The target is a NUDIX domain-containing protein from Actinomycetes. Its binding site combines an acidic helix (E70, E73, E74), strand residues such as F56 and W101, and loops carrying R21, H44, H45, W119 and E120.

Target sequence: MAMSTIAEFAGVEAPGYPTGRTVVAVVVEWREKIALLKRSQSLHHDRGRWHCVTGFVETDATPREQALRELFEETGLDRADVIDLRQGSQLVLNDDSGAPWVVHTFTAVTSRRRLTLDWEHESYRWTAPAKTPRFANRVSWLDPVLEATGHLAR

The starting design is a helical minibinder of 90 residues: GYDISALEQAALEANPPSDLEYMAAKDLVSRARRLGRPTEAEVRAVAERVLEELAAGGVSPEEVDEVADTLDKIIERMKEVAEERRRQQQ

A model of the two together, with the target as the first chain:
Amino acid sequence: MAMSTIAEFAGVEAPGYPTGRTVVAVVVEWREKIALLKRSQSLHHDRGRWHCVTGFVETDATPREQALRELFEETGLDRADVIDLRQGSQLVLNDDSGAPWVVHTFTAVTSRRRLTLDWEHESYRWTAPAKTPRFANRVSWLDPVLEATGHLAR
Amino acid sequence: GYDISALEQAALEANPPSDLEYMAAKDLVSRARRLGRPTEAEVRAVAERVLEELAAGGVSPEEVDEVADTLDKIIERMKEVAEERRRQQQ
């Protein structure tokens, strides 16, 4: 099957052998909907594109701890707001230079619908996962993340 | 110390050219925010930590140097933003 670049990196090791390009990607879920976050028009990197919560895994944190840290920073959701934090499949995705990134994926189920966005984001939308294709201006790696977290069928 | 919003503005303006440089700039802002109102020296110490972690994770010395240049430019711009804001209040 002609899969995305993810399949081409099947030999890259992850969890327990960090590559320096190791991140979390967190899909925020409220009831049956997910939050798509729109990157600020002031950013040049993926300007105005829809994505989810992301950040480097810092050496003093596990991927799960980092996911909670990024959630708070990017959406204002603190630990009390998170009903469940479910780990999805791990991904290896190439950046524009062809370098592989290890992506630890998560779904954060929140009790709170209202988000407080950080400097990187200008707006957000709650959508049923099946309606994600309607967000044509989304980052290329979003669909793999949604598949890895079980929000989209593979 | 500096209002973190000056660093945020500097990072937005820098427009790092690669995913690695962008994510490193984001990491700088994230770590500096946890300090409240950091001094320049504290922000630079955070930048050094970001670079150390990239190197420890196997990012090449050349790429680490490129990130270092980008973070330095962001910090210098933060200082300019803060000064511009101060002058506008006079």

All structures and effects on binding described here are computed, not measured. Each design makes replacements in the parent sequence, the best binder predicted up to that point, and is compared with it.

## Design 1

By the model's reckoning, E8D + N15D + S30D gives a weaker binder than the parent sequence. Binder D8 still rests against target W119, and binder D15 adds a hydrogen bond to target H44. Binder S30, however, loses its hydrogen bond to target E73, and the aspartate sits near target E70, E73 and D118. Repulsion among these carboxylates is a likely cause.

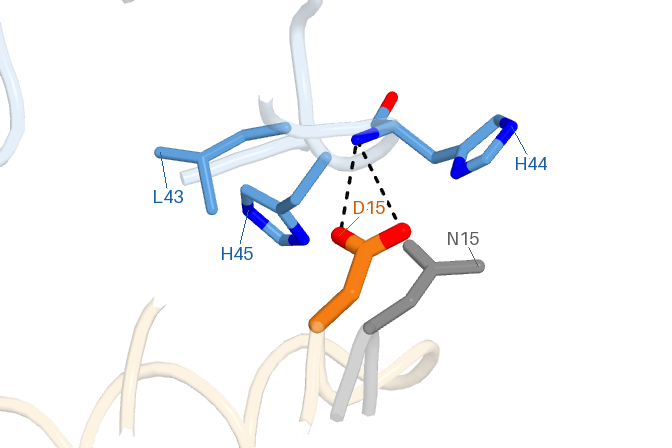
N15D is shown with target L43, H44 and H45, with the old side chain gray, the new one orange and target residues blue. Dashes in these pictures mark polar contacts in a single prediction; some don't hold up in repeat predictions, and the text doesn't count them.

## Design 2

When E8Q + R31P + E63I is applied, binding is expected to weaken sharply. The model cannot place the binder reliably, so only the parent contacts offer clues. The replacements remove the partners in salt bridges from binder R31 to target E58 and from binder E63 to target R21. Proline may also distort the binder's second helix.

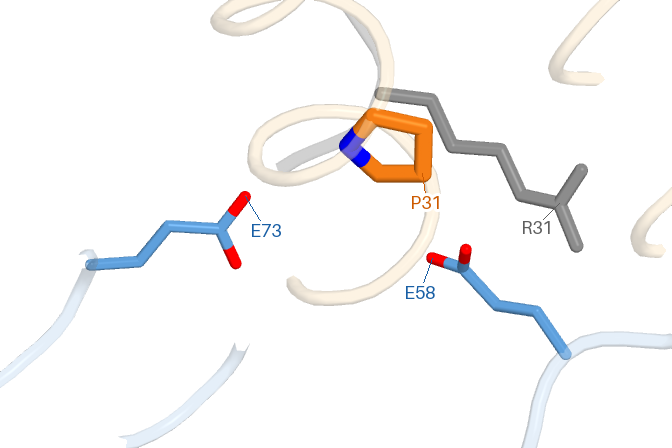
R31P is shown with target E58 and E73.

## Design 3

Once N15L + R31E + G57M is made, the predicted interaction is severely undermined, and no dependable complex emerges. Binder R31E reverses the charge facing target E58, probably turning attraction into repulsion. Methionine adds bulk where the backbone of binder G57 hydrogen bonds to target G20, and leucine removes a polar side chain beside target H44. These effects cannot be separated.

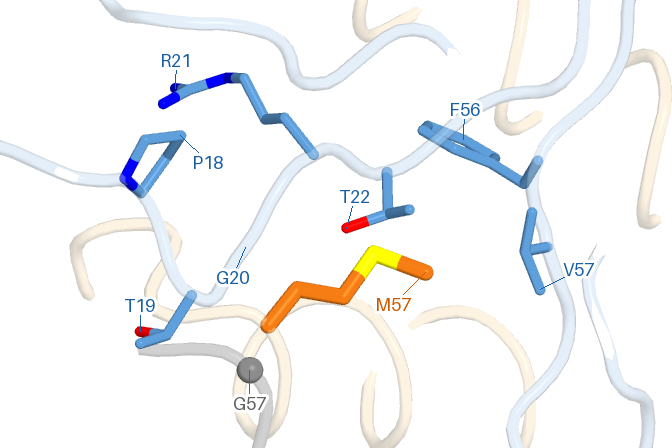
G57M is shown with target P18 through T22, F56 and V57.

## Design 4

Were the binder to take on K26Y + E53L + V59A, the predicted result would be a large loss of binding. Its placement becomes uncertain. In the parent sequence, binder K26 pairs with target E70, E74 and E120 and hydrogen bonds to the T54 backbone. Neutral tyrosine cannot offset this cluster of negative charge, which plausibly matters most. Leucine also cannot make the side-chain hydrogen bonds available to binder E53 at target T59.

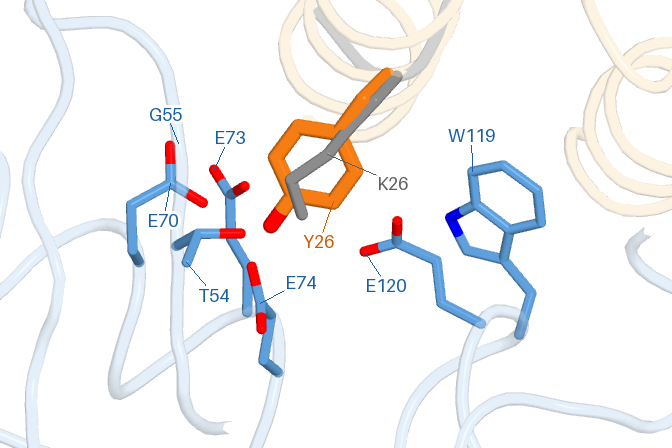
K26Y, laid onto the parent's pose, is shown with target T54, E70, E73, E74 and E120.

## Design 5

The model rates Y22F + V59A as a weaker binder than the parent sequence. Binder F22 keeps the ring contacts with target R39 and H45 and reaches L43, but lacks the hydroxyl that bonds to target E120. Binder A59 gives up only a faint contact with target G20 and R21, so the missing hydrogen bond is the likelier explanation.

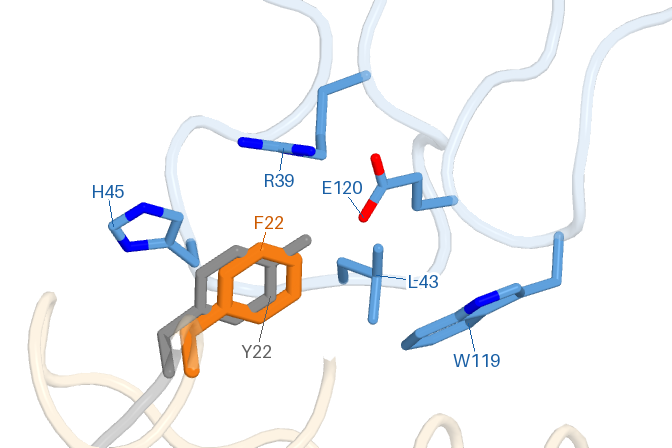
Y22F is shown with target R39, L43, H45, W119 and E120.

## Design 6

With D19S + G57Q + E63D, binding should weaken greatly. The contacts do not explain a drop this large. Binder S19 keeps the hydrogen bond to target H45 and removes a negative charge near target D95. Binder Q57 retains the backbone bond to target G20, and binder D63 still pairs with target R21, although binder R49 no longer bonds to target T59.

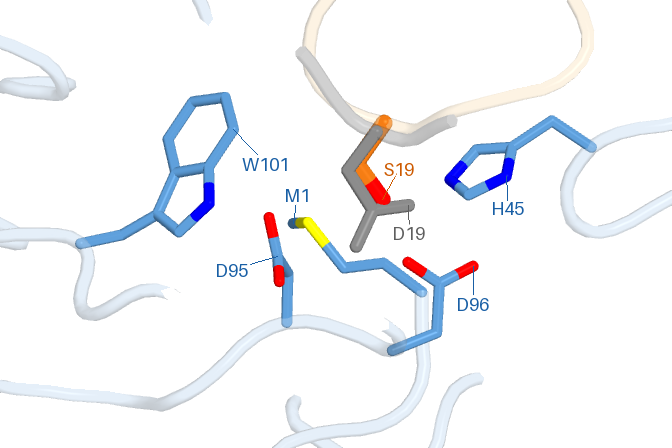
D19S is shown with target M1, H45, D95, D96 and W101.

## Design 7

Once P17G + M23F + E52R is made, the modelled interaction is strengthened. Binder M23 lies against target G55, F56 and W101, and phenylalanine keeps these neighbors while reaching target V23 and T54. The broad ring probably fills this hydrophobic patch better, though its effect is not isolated. Binder G17 only grazes target H45, and binder R52 makes no lasting contact. The bond from binder R49 to target T59 disappears here too, suggesting it is dispensable. This design becomes the parent sequence.

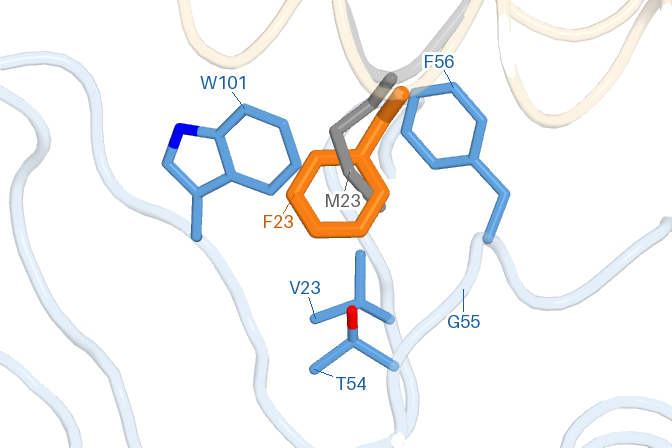
M23F is shown with target V23, T54, G55, F56 and W101.

## Design 8

Adding E8Q + L20K + E63D is predicted to cause a large loss of binding, and the model settles on no trustworthy arrangement. In the parent sequence, binder L20 rests against target R21 and W101. Lysine would exchange this nonpolar surface for a positive charge beside an arginine. That is a plausible liability, but the other replacements may contribute.

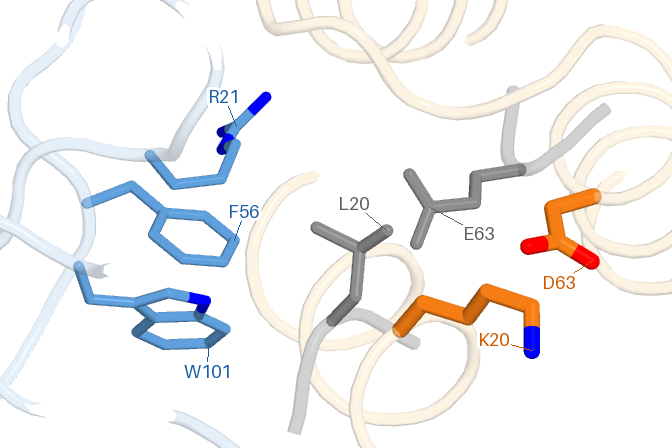
L20K and E63D are shown with target R21, F56 and W101.

## Design 9

By the model's estimate, L20Y + D27L binds far more weakly than the parent sequence. Binder Y20 keeps the leucine's neighbors and adds a hydrogen bond to target R21. Binder L27 removes a like charge near target E58 but loses contact with target F56. Binder R31 also draws away from target E58, and binder E53 loses a hydrogen bond to target T59. These shifts suggest a poorer fit, without fully explaining the size of the decline.

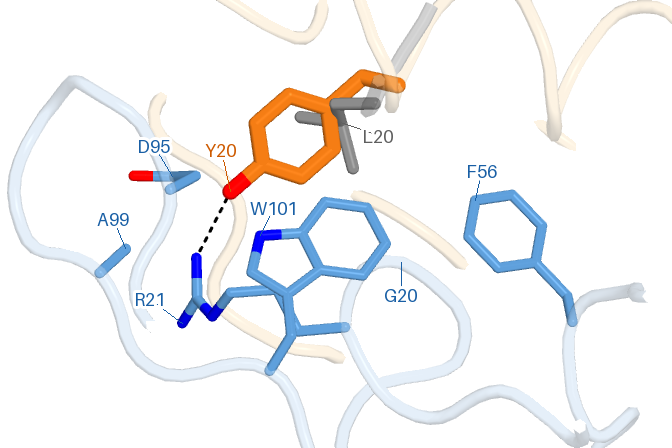
L20Y is shown with target G20, R21, F56, D95 and W101.

## Design 10

When Y22W + R34A + A56R is applied, binding is expected to weaken. Binder W22 covers more surface, including target L43 and W119, but loses the tyrosine's hydrogen bonds to target R39 and E120. Binder A34 gives up salt bridges to target E58 and E73, while binder R56 merely brushes target T59. The extra aromatic contact apparently does not repay the polar losses.

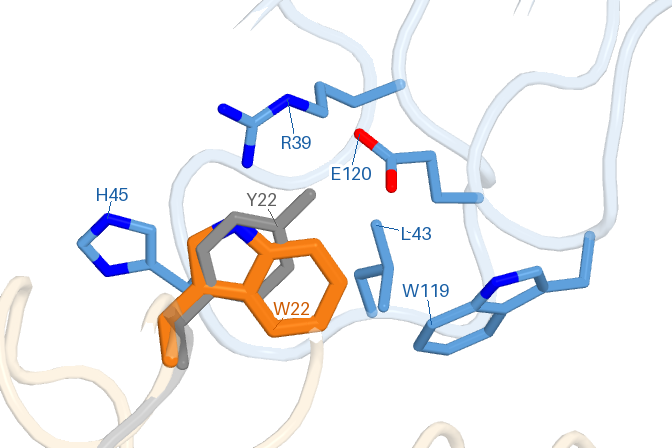
Y22W is shown with target R39, L43, H45, W119 and E120.

## Design 11

With S30A + G57H + V59I in place, the computed interaction is undermined. Binder H57 gains contact with target P18, G20 and T59, and binder I59 reaches target R21. Against this, binder A30 cannot hydrogen bond to target E73, and binder L54 leaves target G20. The missing hydroxyl could be responsible, as could added bulk against the target's G20 loop.

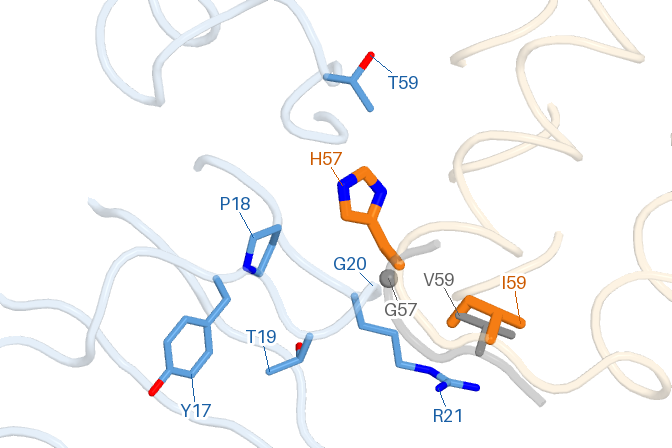
G57H and V59I are shown with target Y17 through R21 and T59.

## Design 12

Were the binder to take on P16Y + A47R, the predicted result would be an improvement in binding. Neither side chain engages the target much: binder Y16 skims target H44 and H45, and binder R47 has no persistent partner. However, the backbones of binder E13 and A14 now hydrogen bond to target H44, so removing the proline may let this segment settle more favorably. The gain comes despite looser contact at binder N15 and D19 and loss of the salt bridge from binder K26 to target E70. This design becomes the parent sequence.

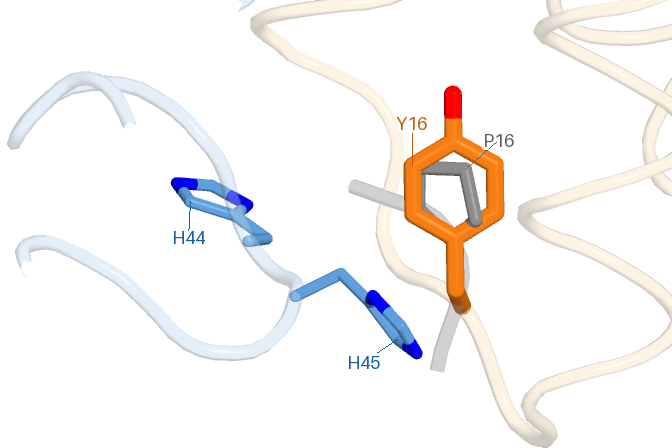
P16Y is shown with target H44 and H45.

## Design 13

The model judges E8P + F23V + V29T a weaker binder than the parent sequence. The small valine at binder position 23 keeps target F56 and W101 but no longer reaches target V23, T54 or G55, consistent with a need for bulk there. Binder T29 largely withdraws from target W119, although binder P8 stays against it. Backbone-mediated hydrogen bonds to target H44 and T59 are also lost, and a new salt bridge from binder R33 to target D118 appears not to compensate.

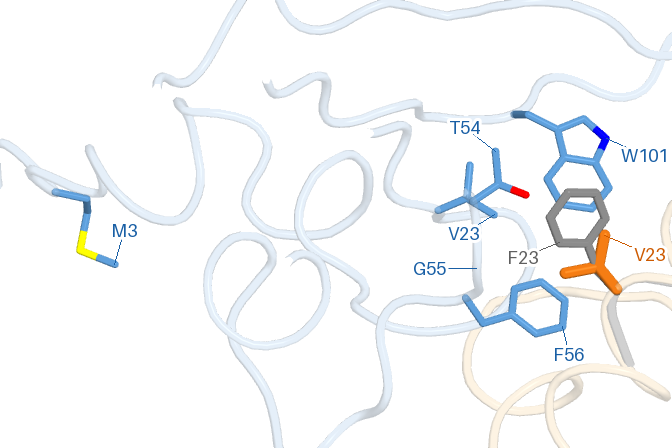
F23V is shown with target M3, V23, T54, G55, F56 and W101.

## Design 14

With Y22L + R34K + G57W, predicted binding falls steeply. Binder L22 retains only target H45, losing R39, L43 and the hydrogen bond to E120. Binder K34 preserves the salt bridge to target E58, and binder W57 presses against target T19 and G20. Binder E13 and A14 lose their bonds to target H44, and binder R31 its pairing with target E58, suggesting a disturbance across the interface.

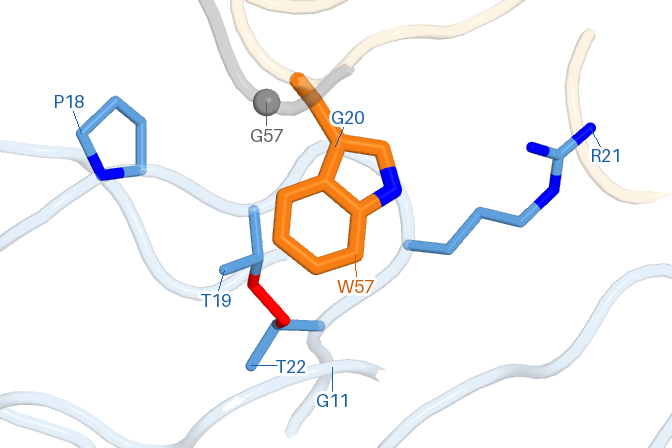
G57W is shown with target G11 and P18 through T22.

## Design 15

Once L12T + A14S + L54V is made, the predicted interaction stays about as strong as in the parent sequence. Binder T12 keeps target S42 and L43 but not W119, and binder V54 keeps target F56 but not G20. Binder S14 loses the backbone bond to target H44, while binder K26 regains target E70. The lost contacts may be minor or offset by this salt bridge. The parent sequence is retained.

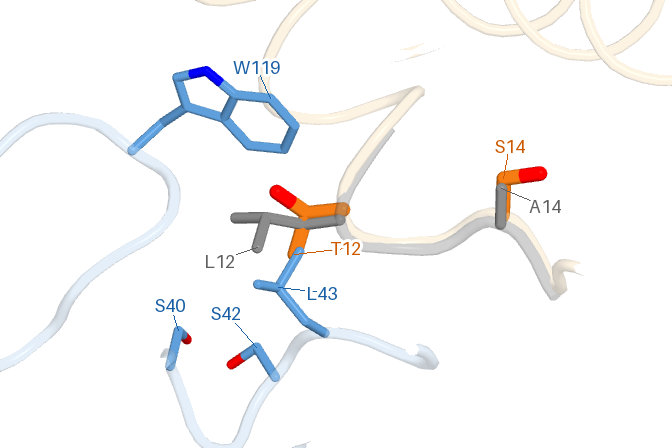
L12T and A14S are shown with target S40, S42, L43 and W119.

## What the predictions favor

The best binder is design 12, which carries P16Y + P17G + M23F + A47R + E52R. It is predicted to bind far better than the starting design, and its interface is modelled with confidence.

Final sequence: GYDISALEQAALEANYGSDLEYFAAKDLVSRARRLGRPTEAEVRAVRERVLRELAAGGVSPEEVDEVADTLDKIIERMKEVAEERRRQQQ

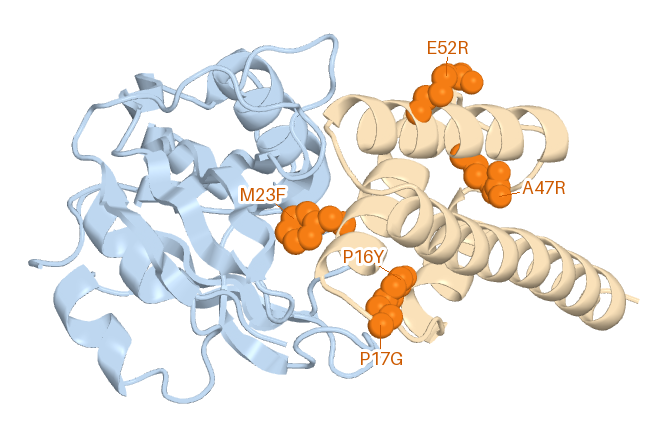
The final complex is shown with the target pale blue, the binder pale orange and side chains that differ from the start as orange spheres.

Because every design combines replacements, individual preferences remain inferences. The binder's second helix carries most of the interface. The predictions favor a large hydrophobic ring at binder position 23, over target F56 and W101, with leucine beside it at 20. At binder position 22 they favor tyrosine, since every alternative tried loses the hydrogen bond to target E120.

The target's acidic residues are best met by binder K26 at E74 and E120, a small hydroxyl at binder position 30 for E73, and binder R31 and R34 at E58. Toward the edges, the favored binder offers E53 to target T59, E63 to target R21, and backbone hydrogen bonds to target H44, which appear once both loop prolines are replaced. Binder positions 12 and 54 seem to tolerate smaller side chains.

The predictions argue against acidic residues at binder positions 30 and 31, proline in the second helix, removal of the charge at 26, and a small side chain at 23. Every design that replaces binder G57 also scores lower, even when it gains contacts, so glycine is the safer choice against the target's G20 loop.